How can a binder cover greasy side chains without stranding the charges that lie among them? That is the problem at this site on an ATP-binding protein from Streptomyces, where helices mix leucine and methionine with aspartates, and a neighbouring loop carries tryptophan and arginine. The binder is a nanobody. All structures and binding outcomes here are computed, and none has been checked by experiment.

Target sequence: METESPAEASPSPRPFRREVKAHAERAGALREEVASLVREWGGCPDTVALVRLGVSELITNVLKHVEDPRCRLEVHHLGSEIRVRLFDRSREVPAVTVPAWDAEGGRGLWLLRDMTTGLGYTCVPGGKWVWFTVRLEPAGQA

Starting nanobody: DVQLQASGGGSVQAGGSLRLSCVASQNVSRFLILGWYRQVPGSQRERVALITKRRTYYAGSVEGRFTISRDNAKNSIYLQMNNLKPEDSAVYYCRAEGDGDYWGQGTQVTVSS

Predicted complex (target, then binder):
Amino acid sequence: METESPAEASPSPRPFRREVKAHAERAGALREEVASLVREWGGCPDTVALVRLGVSELITNVLKHVEDPRCRLEVHHLGSEIRVRLFDRSREVPAVTVPAWDAEGGRGLWLLRDMTTGLGYTCVPGGKWVWFTVRLEPAGQA
Amino acid sequence: DVQLQASGGGSVQAGGSLRLSCVASQNVSRFLILGWYRQVPGSQRERVALITKRRTYYAGSVEGRFTISRDNAKNSIYLQMNNLKPEDSAVYYCRAEGDGDYWGQGTQVTVSS
């Protein structure tokens, strides 16, 4: 189908966007949709697995800490990296820097930060984005 | 589908040691996070130790006493538990996460005074 780059006509693929409610049943389908996209963009199996894990952690954060379950998931192609971000309607700072290690049995966002190239948040009117970045391919420069 | 088989639990007196093993039906190197969790009846399962491709992490209550490791050639994860205390008594579960999320069936550790 496409001759030079992926099927997108622009220099980089258009962002993926989905309005979702944070529910356990919907998280699986969303993870698979994002996994397929990252694979299509050339992500290696490790990168795909990390993105799946990261999407799960972002959704879990909303389920556990945000009263309004309405979110928007976006996945952006940034060249050598991918940014995944989830908008929620709480301006409360997520527990990214000092997780309760064994509280509630979860891993928390700090472990995801350790495994990704970056993780953070951006407060905006009406809520916040919680995001992480990963390399599209493993360190193939060597 | 991945199956995890945990073993190595048993009864030991305080101050003793045990080594838990968890054998995976597939190559453990494909998972992002391997770990050990424990649960006392009536409580939530708690994280004890994690190992990623880059580092290890421990609960404060076990740091310096427990060591998590992996052997990719044997598709295995281990938890060396030294200087065991009665509060370490629990069912211990291994977990593998990555392209899937899998749990072992558990192995009982009982530490008596």
């Amino acid at each position: 189908m496409e001759t030079e780059s992926p099927a997108e006509a622009s220099p980089s693929p258009r962002p993926f966007r989905r309005e979702v409610k944070a529910h356990a049943e919907r998280a699986g389908a969303l993870r698979e949709e994002v996994a397929s996209l990252v694979r299509e963009w050339g992500g290696c199996p490790d990168t795909v697995a990390l993105v799946r894990l990261g999407v799960s952690e972002l959704i879990t954060n909303v389920l556990k800490h945000v009263e309004d379950p309405r979110c928007r998931l976006e996945v952006h192609h940034l060249g050598s990296e991918i940014r995944v971000r989830l908008f929620d309607r709480s301006r409360e700072v997520p527990a990214v820097t000092v997780p309760a290690w064994d509280a509630e049995g979860g891993r928390g966002l700090w472990l995801l930060r350790d495994m990704t190239t970056g993780l953070g948040y951006t407060c905006v009117p009406g809520g916040k984005w919680v995001w992480f970045t990963v390399r599209l391919e493993p360190a193939g420069q060597a | 589908d991945v199956q995890l088989q945990a073993s190595g639990g048993g009864s030991v007196q305080a101050g003793g040691s045990l080594r838990l093993s968890c054998v995976a039906s597939q190559n453990v190197s494909r998972f992002l996070i391997l770990g050990w969790y424990r649960q006392v009846p009536g409580s939530q399962r708690e994280r004890v130790a994690l190992i990623t491709k880059r580092r290890t992490y421990y609960a404060g209550s076990v740091e310096g006493r427990f060591t998590i490791s992996r052997d990719n050639a044997k598709n295995s994860i281990y938890l060396q538990m030294n200087n065991l205390k009665p509060e370490d008594s629990a069912v211990y579960y291994c977990r593998a996460e990555g392209d899937g999320d899998y749990w072992g069936q558990g192995t009982q550790v009982t530490v008596s005074s």

Residues are numbered sequentially along each chain, without an antibody numbering scheme. Every mutation is in the binder, and each candidate is built on the best design so far and compared with it.

Is Asp99His, in CDR3, bad news for binding? No, it is predicted to be good news. Asp99 forms a salt bridge with the target's Arg52. Histidine gives that up, but packs against the target's Pro45 and Ala49 and hydrogen-bonds to its Asp46. A ring that can both cover small nonpolar groups and donate a hydrogen bond seems to suit this part of the helix. His99 is carried forward.

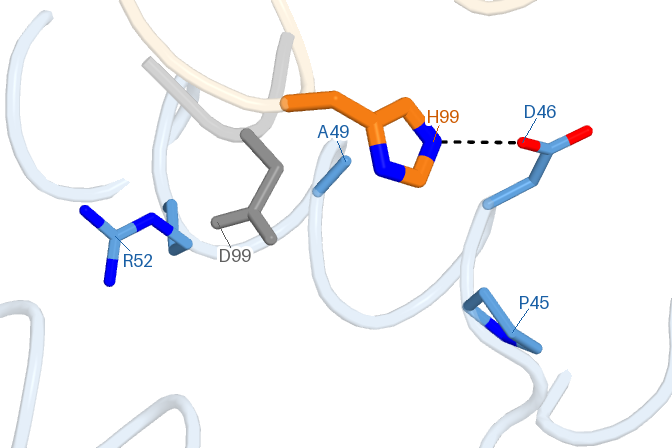
Asp99His is shown with the old side chain in gray, the new one in orange, and the target's Pro45, Asp46, Ala49 and Arg52 in blue. Dashes in these pictures mark polar contacts in a single prediction; a bond that most other predictions lack is treated as absent in the text.

Would a candidate with Tyr57Phe and Tyr58Arg, both in CDR2, outcompete the best design so far? Yes, the prediction is that it would. Phe57 keeps tyrosine's packing against the target's Trp101, Trp110 and Leu111, and rests against Asp114 where the tyrosine made a hydrogen bond. Tyr58 only grazes the target's Trp101, whereas Arg58 makes a backbone hydrogen bond to it. The binder's Arg55 also gains packing against Asp114. The loop may sit more snugly, though neither mutation can claim the credit alone. Both are kept.

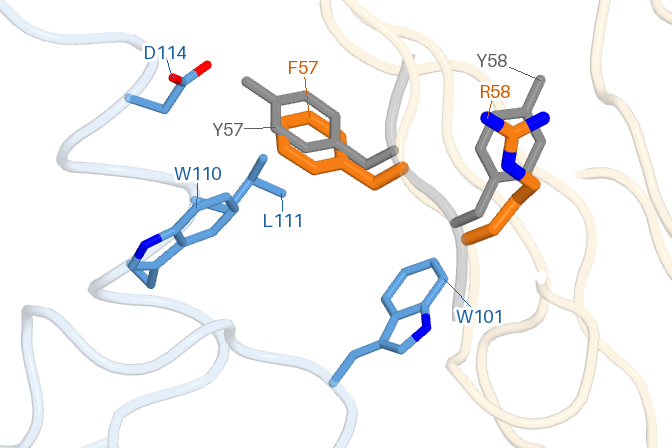
Tyr57Phe and Tyr58Arg are shown with the target's Trp101, Trp110, Leu111 and Asp114.

Suppose His99Asp restores the original CDR3 residue: what happens to binding? Predicted binding decreases. The contacts with the target's Pro45, Asp46 and Ala49 disappear, and the aspartate finds no steady partner, not even Arg52. The binder's Leu32 also loses its packing on the target's Met115. A negative charge is probably a poor substitute for a hydrogen-bond donor near Asp46, so histidine stays.

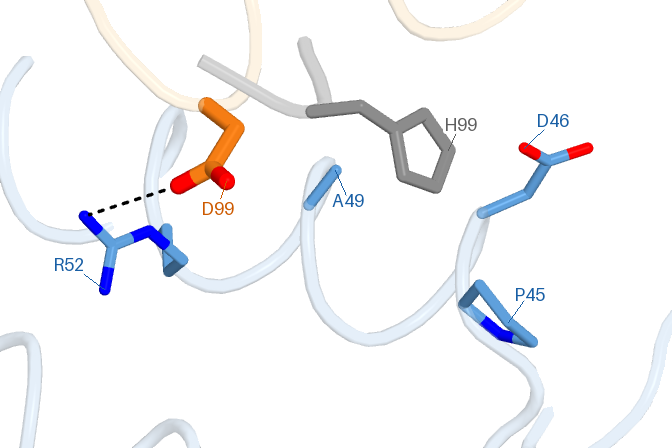
His99Asp is shown with the target's Pro45, Asp46, Ala49 and Arg52.

Do Thr52Ser in CDR2 and His99Lys in CDR3 spell trouble for binding? Yes, the predicted loss is large. The candidate has no reliable docked position, so its contacts cannot be read. Lysine might look like a natural partner for the target's Asp46, but it lacks histidine's flat ring. Serine removes a methyl group from a threonine that only brushes the target's Leu111. Either change could be responsible, and neither is kept.

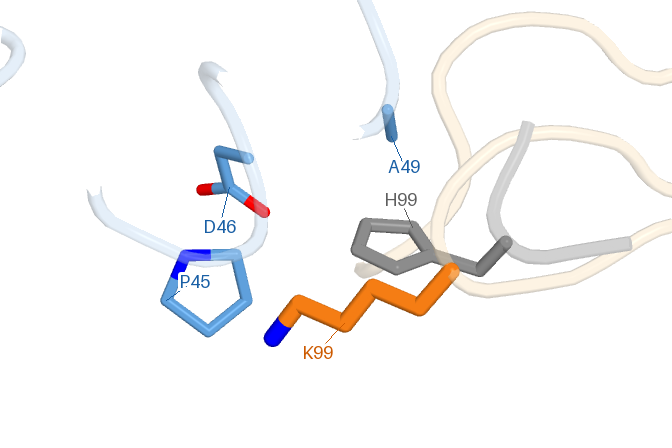
His99Lys is shown with the target's Pro45, Asp46 and Ala49.

Would Leu50Pro with Arg58Tyr, both in CDR2, beat the best design so far? Probably not, as they look evenly matched in the prediction. Position 50 moves its packing from the target's Trp101 to Leu111. Tyr58 loses the backbone hydrogen bond to Trp101 and just skims the target's Asp102 and Ala103. The binder's Arg47, Phe57 and Asn-free CDR2 position Ala59 also stop packing on Trp101, while His99 gains packing on the target's Asp46. The new contacts may offset the losses, but with no net gain the pair is not adopted.

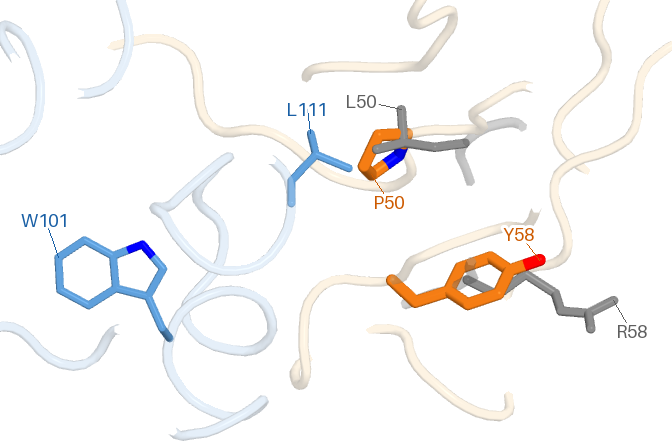
Leu50Pro and Arg58Tyr are shown with the target's Trp101 and Leu111.

What happens to binding if Phe57Trp goes into CDR2? Predicted binding falls sharply. Phenylalanine lies against the target's Trp101, Trp110, Leu111 and Asp114, but tryptophan retains only Trp110, and the nanobody shifts on the target. The binder's Arg47 and Leu50 come off Trp101, and its Leu32 comes off Met115. A new salt bridge from framework residue Arg47 to the target's Glu57 does not compensate. The double ring appears too bulky for this space, and Phe57 stays.

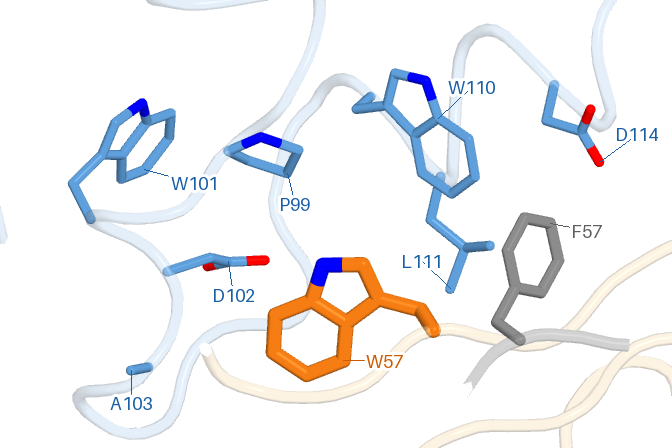
Phe57Trp is shown with target residues including Trp101, Trp110, Leu111 and Asp114.

Are Leu32Val in CDR1 and Arg58Ser in CDR2 bad news for binding? Yes, very bad news in the model. Leu32 packs on the target's Ala49, Leu50 and Met115, while the shorter valine makes only glancing contact with Asp46, Ala49, Leu53 and Met115. Ser58 loses the backbone hydrogen bond and hardly meets the target's Trp101. Valine probably lacks the reach to cover the hydrophobic helix surface, although the two effects cannot be separated. Both mutations are dropped.

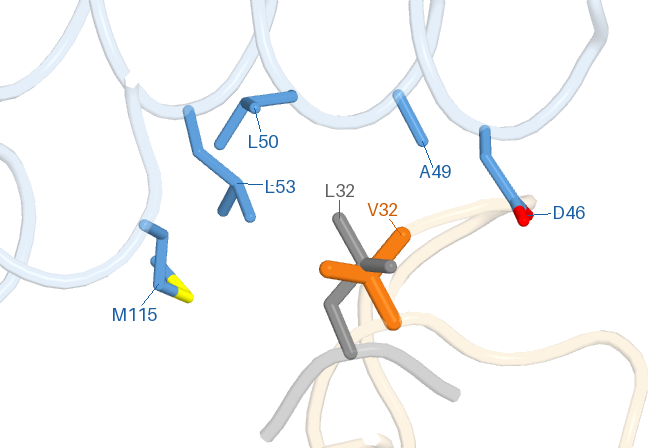
Leu32Val is shown with the target's Asp46, Ala49, Leu50, Leu53 and Met115.

Would the Lys53Gln candidate, changed in CDR2, win a contest for the target? No, it would be expected to lose. Lys53 forms a salt bridge with the target's Asp46, and glutamine makes no lasting contact. Since this is the only mutation, it suggests that a polar side chain is not enough here and that lysine's charge and reach matter. Lys53 is retained.

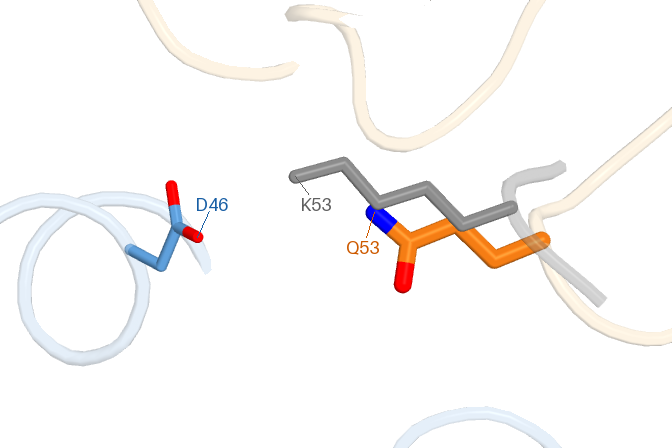
Lys53Gln is shown with the target's Asp46.

With Leu50Trp and Arg55Trp introduced into CDR2, what becomes of binding? It drops steeply in the prediction, and no convincing complex emerges. In the best design so far, Leu50 packs on the target's Trp101, and Arg55 both lies against Asp114 and forms a salt bridge with it. Tryptophan cannot supply that charge, and two large rings may crowd the interface. Their separate effects are unknown, and neither is kept.

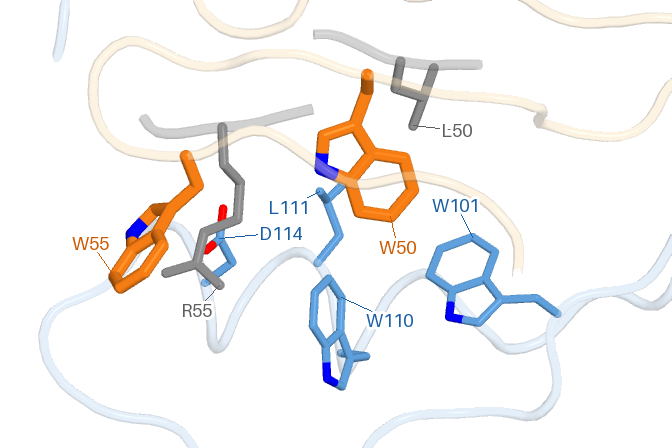
Leu50Trp and Arg55Trp are shown with the target's Trp101, Trp110, Leu111 and Asp114.

Do Leu32Tyr and Ile33Met, neighbours in CDR1, hurt binding? Yes, they are predicted to hurt it badly, leaving the nanobody without a dependable placement. Leu32 covers the target's Ala49, Leu50 and Met115, and Ile33 also packs on Met115. A broad ring with a hydroxyl and a more flexible chain may fit this surface less well than the branched aliphatic pair, but there are no new contacts to confirm that. The original pair stays.

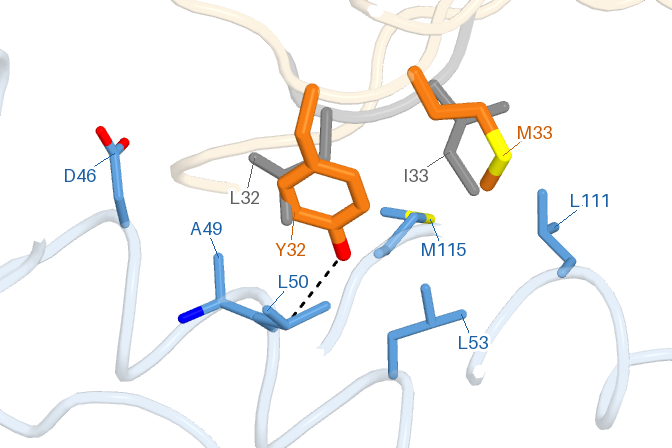
Leu32Tyr and Ile33Met are shown with the target's Asp46, Ala49, Leu50, Leu53, Leu111 and Met115.

Would Phe57His with Arg58Tyr in CDR2 outcompete the best design so far? No, the model has it losing. His57 still packs on the target's Trp101, Trp110 and Leu111, but no longer on Asp114. Tyr58 gives up the backbone hydrogen bond and only brushes Trp101. A smaller, more polar ring may fill this hydrophobic space less well, though the change at position 58 could share the blame. Neither is adopted.

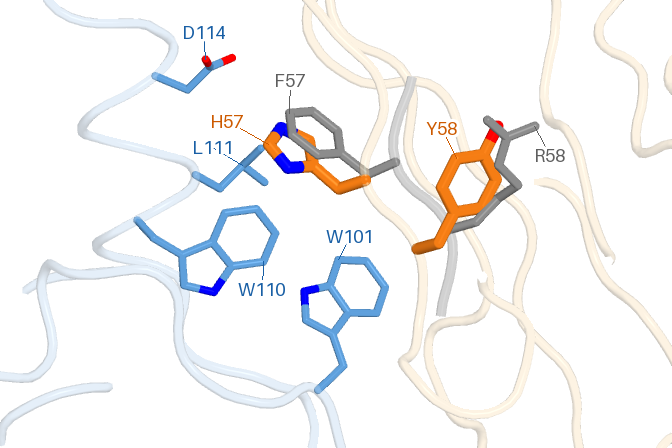
Phe57His and Arg58Tyr are shown with the target's Trp101, Trp110, Leu111 and Asp114.

If Thr52Asp and Arg54Lys enter CDR2 together, what happens to binding? Predicted binding decreases greatly, with no trustworthy docking. Thr52 sits at the edge of the target's Leu111, and Arg54 hydrogen-bonds to the backbone of its Asp114. Lysine could in principle donate a similar bond, while aspartate would bring a negative charge near a hydrophobic residue and an acidic one. That makes Thr52Asp the likelier culprit on chemical grounds alone. The pair is set aside.

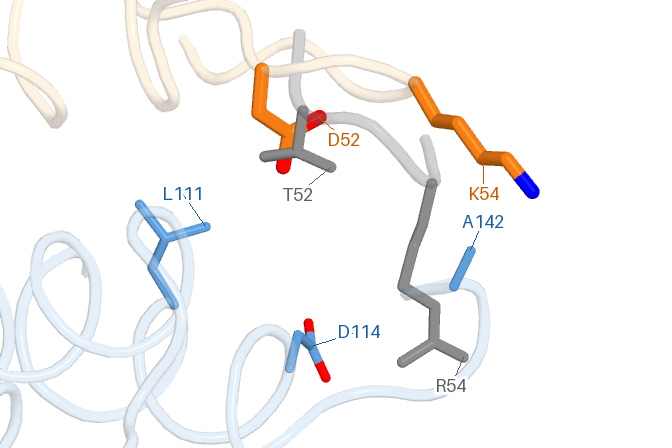
Arg54Lys and Thr52Asp are shown with the target's Leu111, Asp114 and Ala142.

Are Arg54Lys and Ala59Asn, both in CDR2, bad news for binding? No, the prediction makes them good news. Lys54 keeps the hydrogen bond to the backbone of the target's Asp114, and Asn59 packs on Trp101 as alanine does. These unchanged contacts do not explain the gain, and neither mutation is tested alone. Lysine is evidently tolerated at position 54 here, which adds to the suspicion of Thr52Asp in the previous candidate. Lys54 and Asn59 are carried forward.

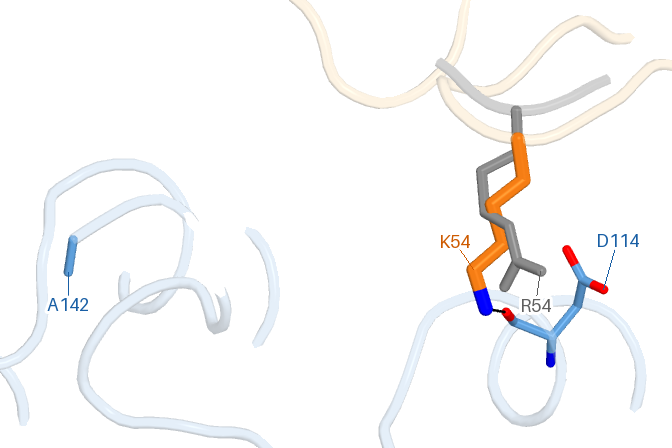
Arg54Lys is shown with the target's Asp114 and Ala142.

Would Leu32Lys in CDR1 with Arg58Ala in CDR2 come out ahead? No, it is expected to lose by a wide margin. In the best design so far, Leu32 now packs on the target's Ala49, Leu50 and Leu53. Lysine keeps Leu53 but trades the other two for packing against Asp46. At position 58, arginine and alanine alike only graze the target's Trp101.

Elsewhere, the binder's Lys53 loses its salt bridge to Asp46, Thr52 loses packing on Met115, and Arg47 loses its hydrogen bond to the backbone of Arg107. New contacts from the binder's Ile33, Arg47 and Glu97 to the target's Leu111, Glu57 and Leu53, respectively, do not make up for this. A charge on the hydrophobic patch may unsettle the interface, although Arg58Ala could contribute. Both are discarded.

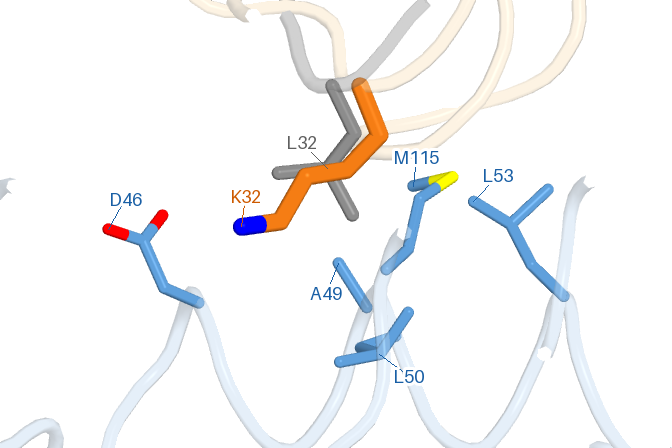
Leu32Lys is shown with the target's Asp46, Ala49, Leu50, Leu53 and Met115.

Suppose Leu32His goes into CDR1 and Thr52Leu into CDR2: how does binding respond? It is predicted to fall a long way, and the model finds no credible arrangement. Leu32 covers the target's Ala49, Leu50 and Leu53, and Thr52 now packs on its Met115. Histidine may be too polar for the first spot, or leucine too large for the second. Neither is kept.

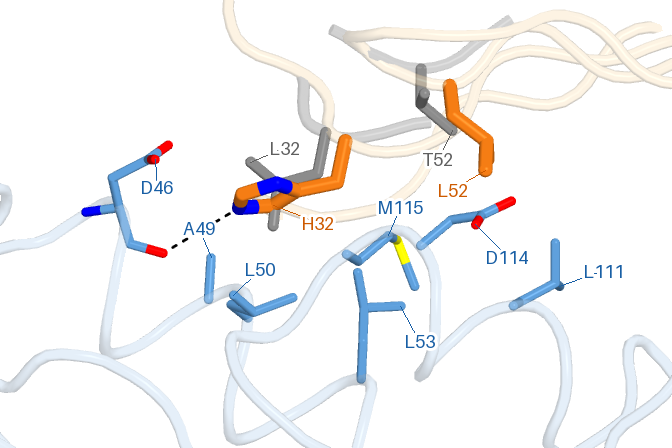
Leu32His and Thr52Leu are shown with the target's Asp46, Ala49, Leu50, Leu53, Leu111, Asp114 and Met115.

Which design is best overall? It is the one combining Arg54Lys, Tyr57Phe, Tyr58Arg, Ala59Asn and Asp99His. Its predicted binding is far better than that of the starting nanobody, though the modelled interface is only moderately certain.

Final nanobody: DVQLQASGGGSVQAGGSLRLSCVASQNVSRFLILGWYRQVPGSQRERVALITKKRTFRNGSVEGRFTISRDNAKNSIYLQMNNLKPEDSAVYYCRAEGHGDYWGQGTQVTVSS

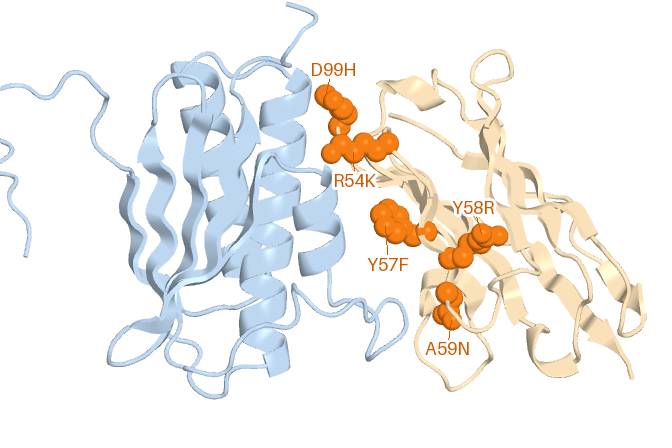
The final complex is shown with the target in pale blue, the binder in pale orange, and the side chains that differ from the start as orange spheres.

What, then, does this target want from a binder? The predictions favor well-fitted nonpolar side chains on its hydrophobic surfaces. The binder's Phe57 lies against the target's Trp101, Trp110 and Leu111, with Arg47, Leu50 and Asn59 also packing on Trp101. The binder's Leu32 covers the target's Ala49, Leu50 and Leu53, while Ile33 and Thr52 meet Met115.

At the target's aspartates, the predictions favor positive charges and hydrogen-bond donors. The binder's Lys53 pairs with Asp46, and His99 hydrogen-bonds to it while covering Pro45 and Ala49. Arg55 pairs with Asp114, whose backbone takes a hydrogen bond from Lys54.

The clearest things to avoid, each modelled alone, are tryptophan at binder position 57, glutamine in place of the charge at 53, and aspartate at 99. Every candidate that replaces Leu32 or Thr52 also fares far worse in the predictions, but each carries a second mutation, so the case for preserving those two is suggestive rather than settled.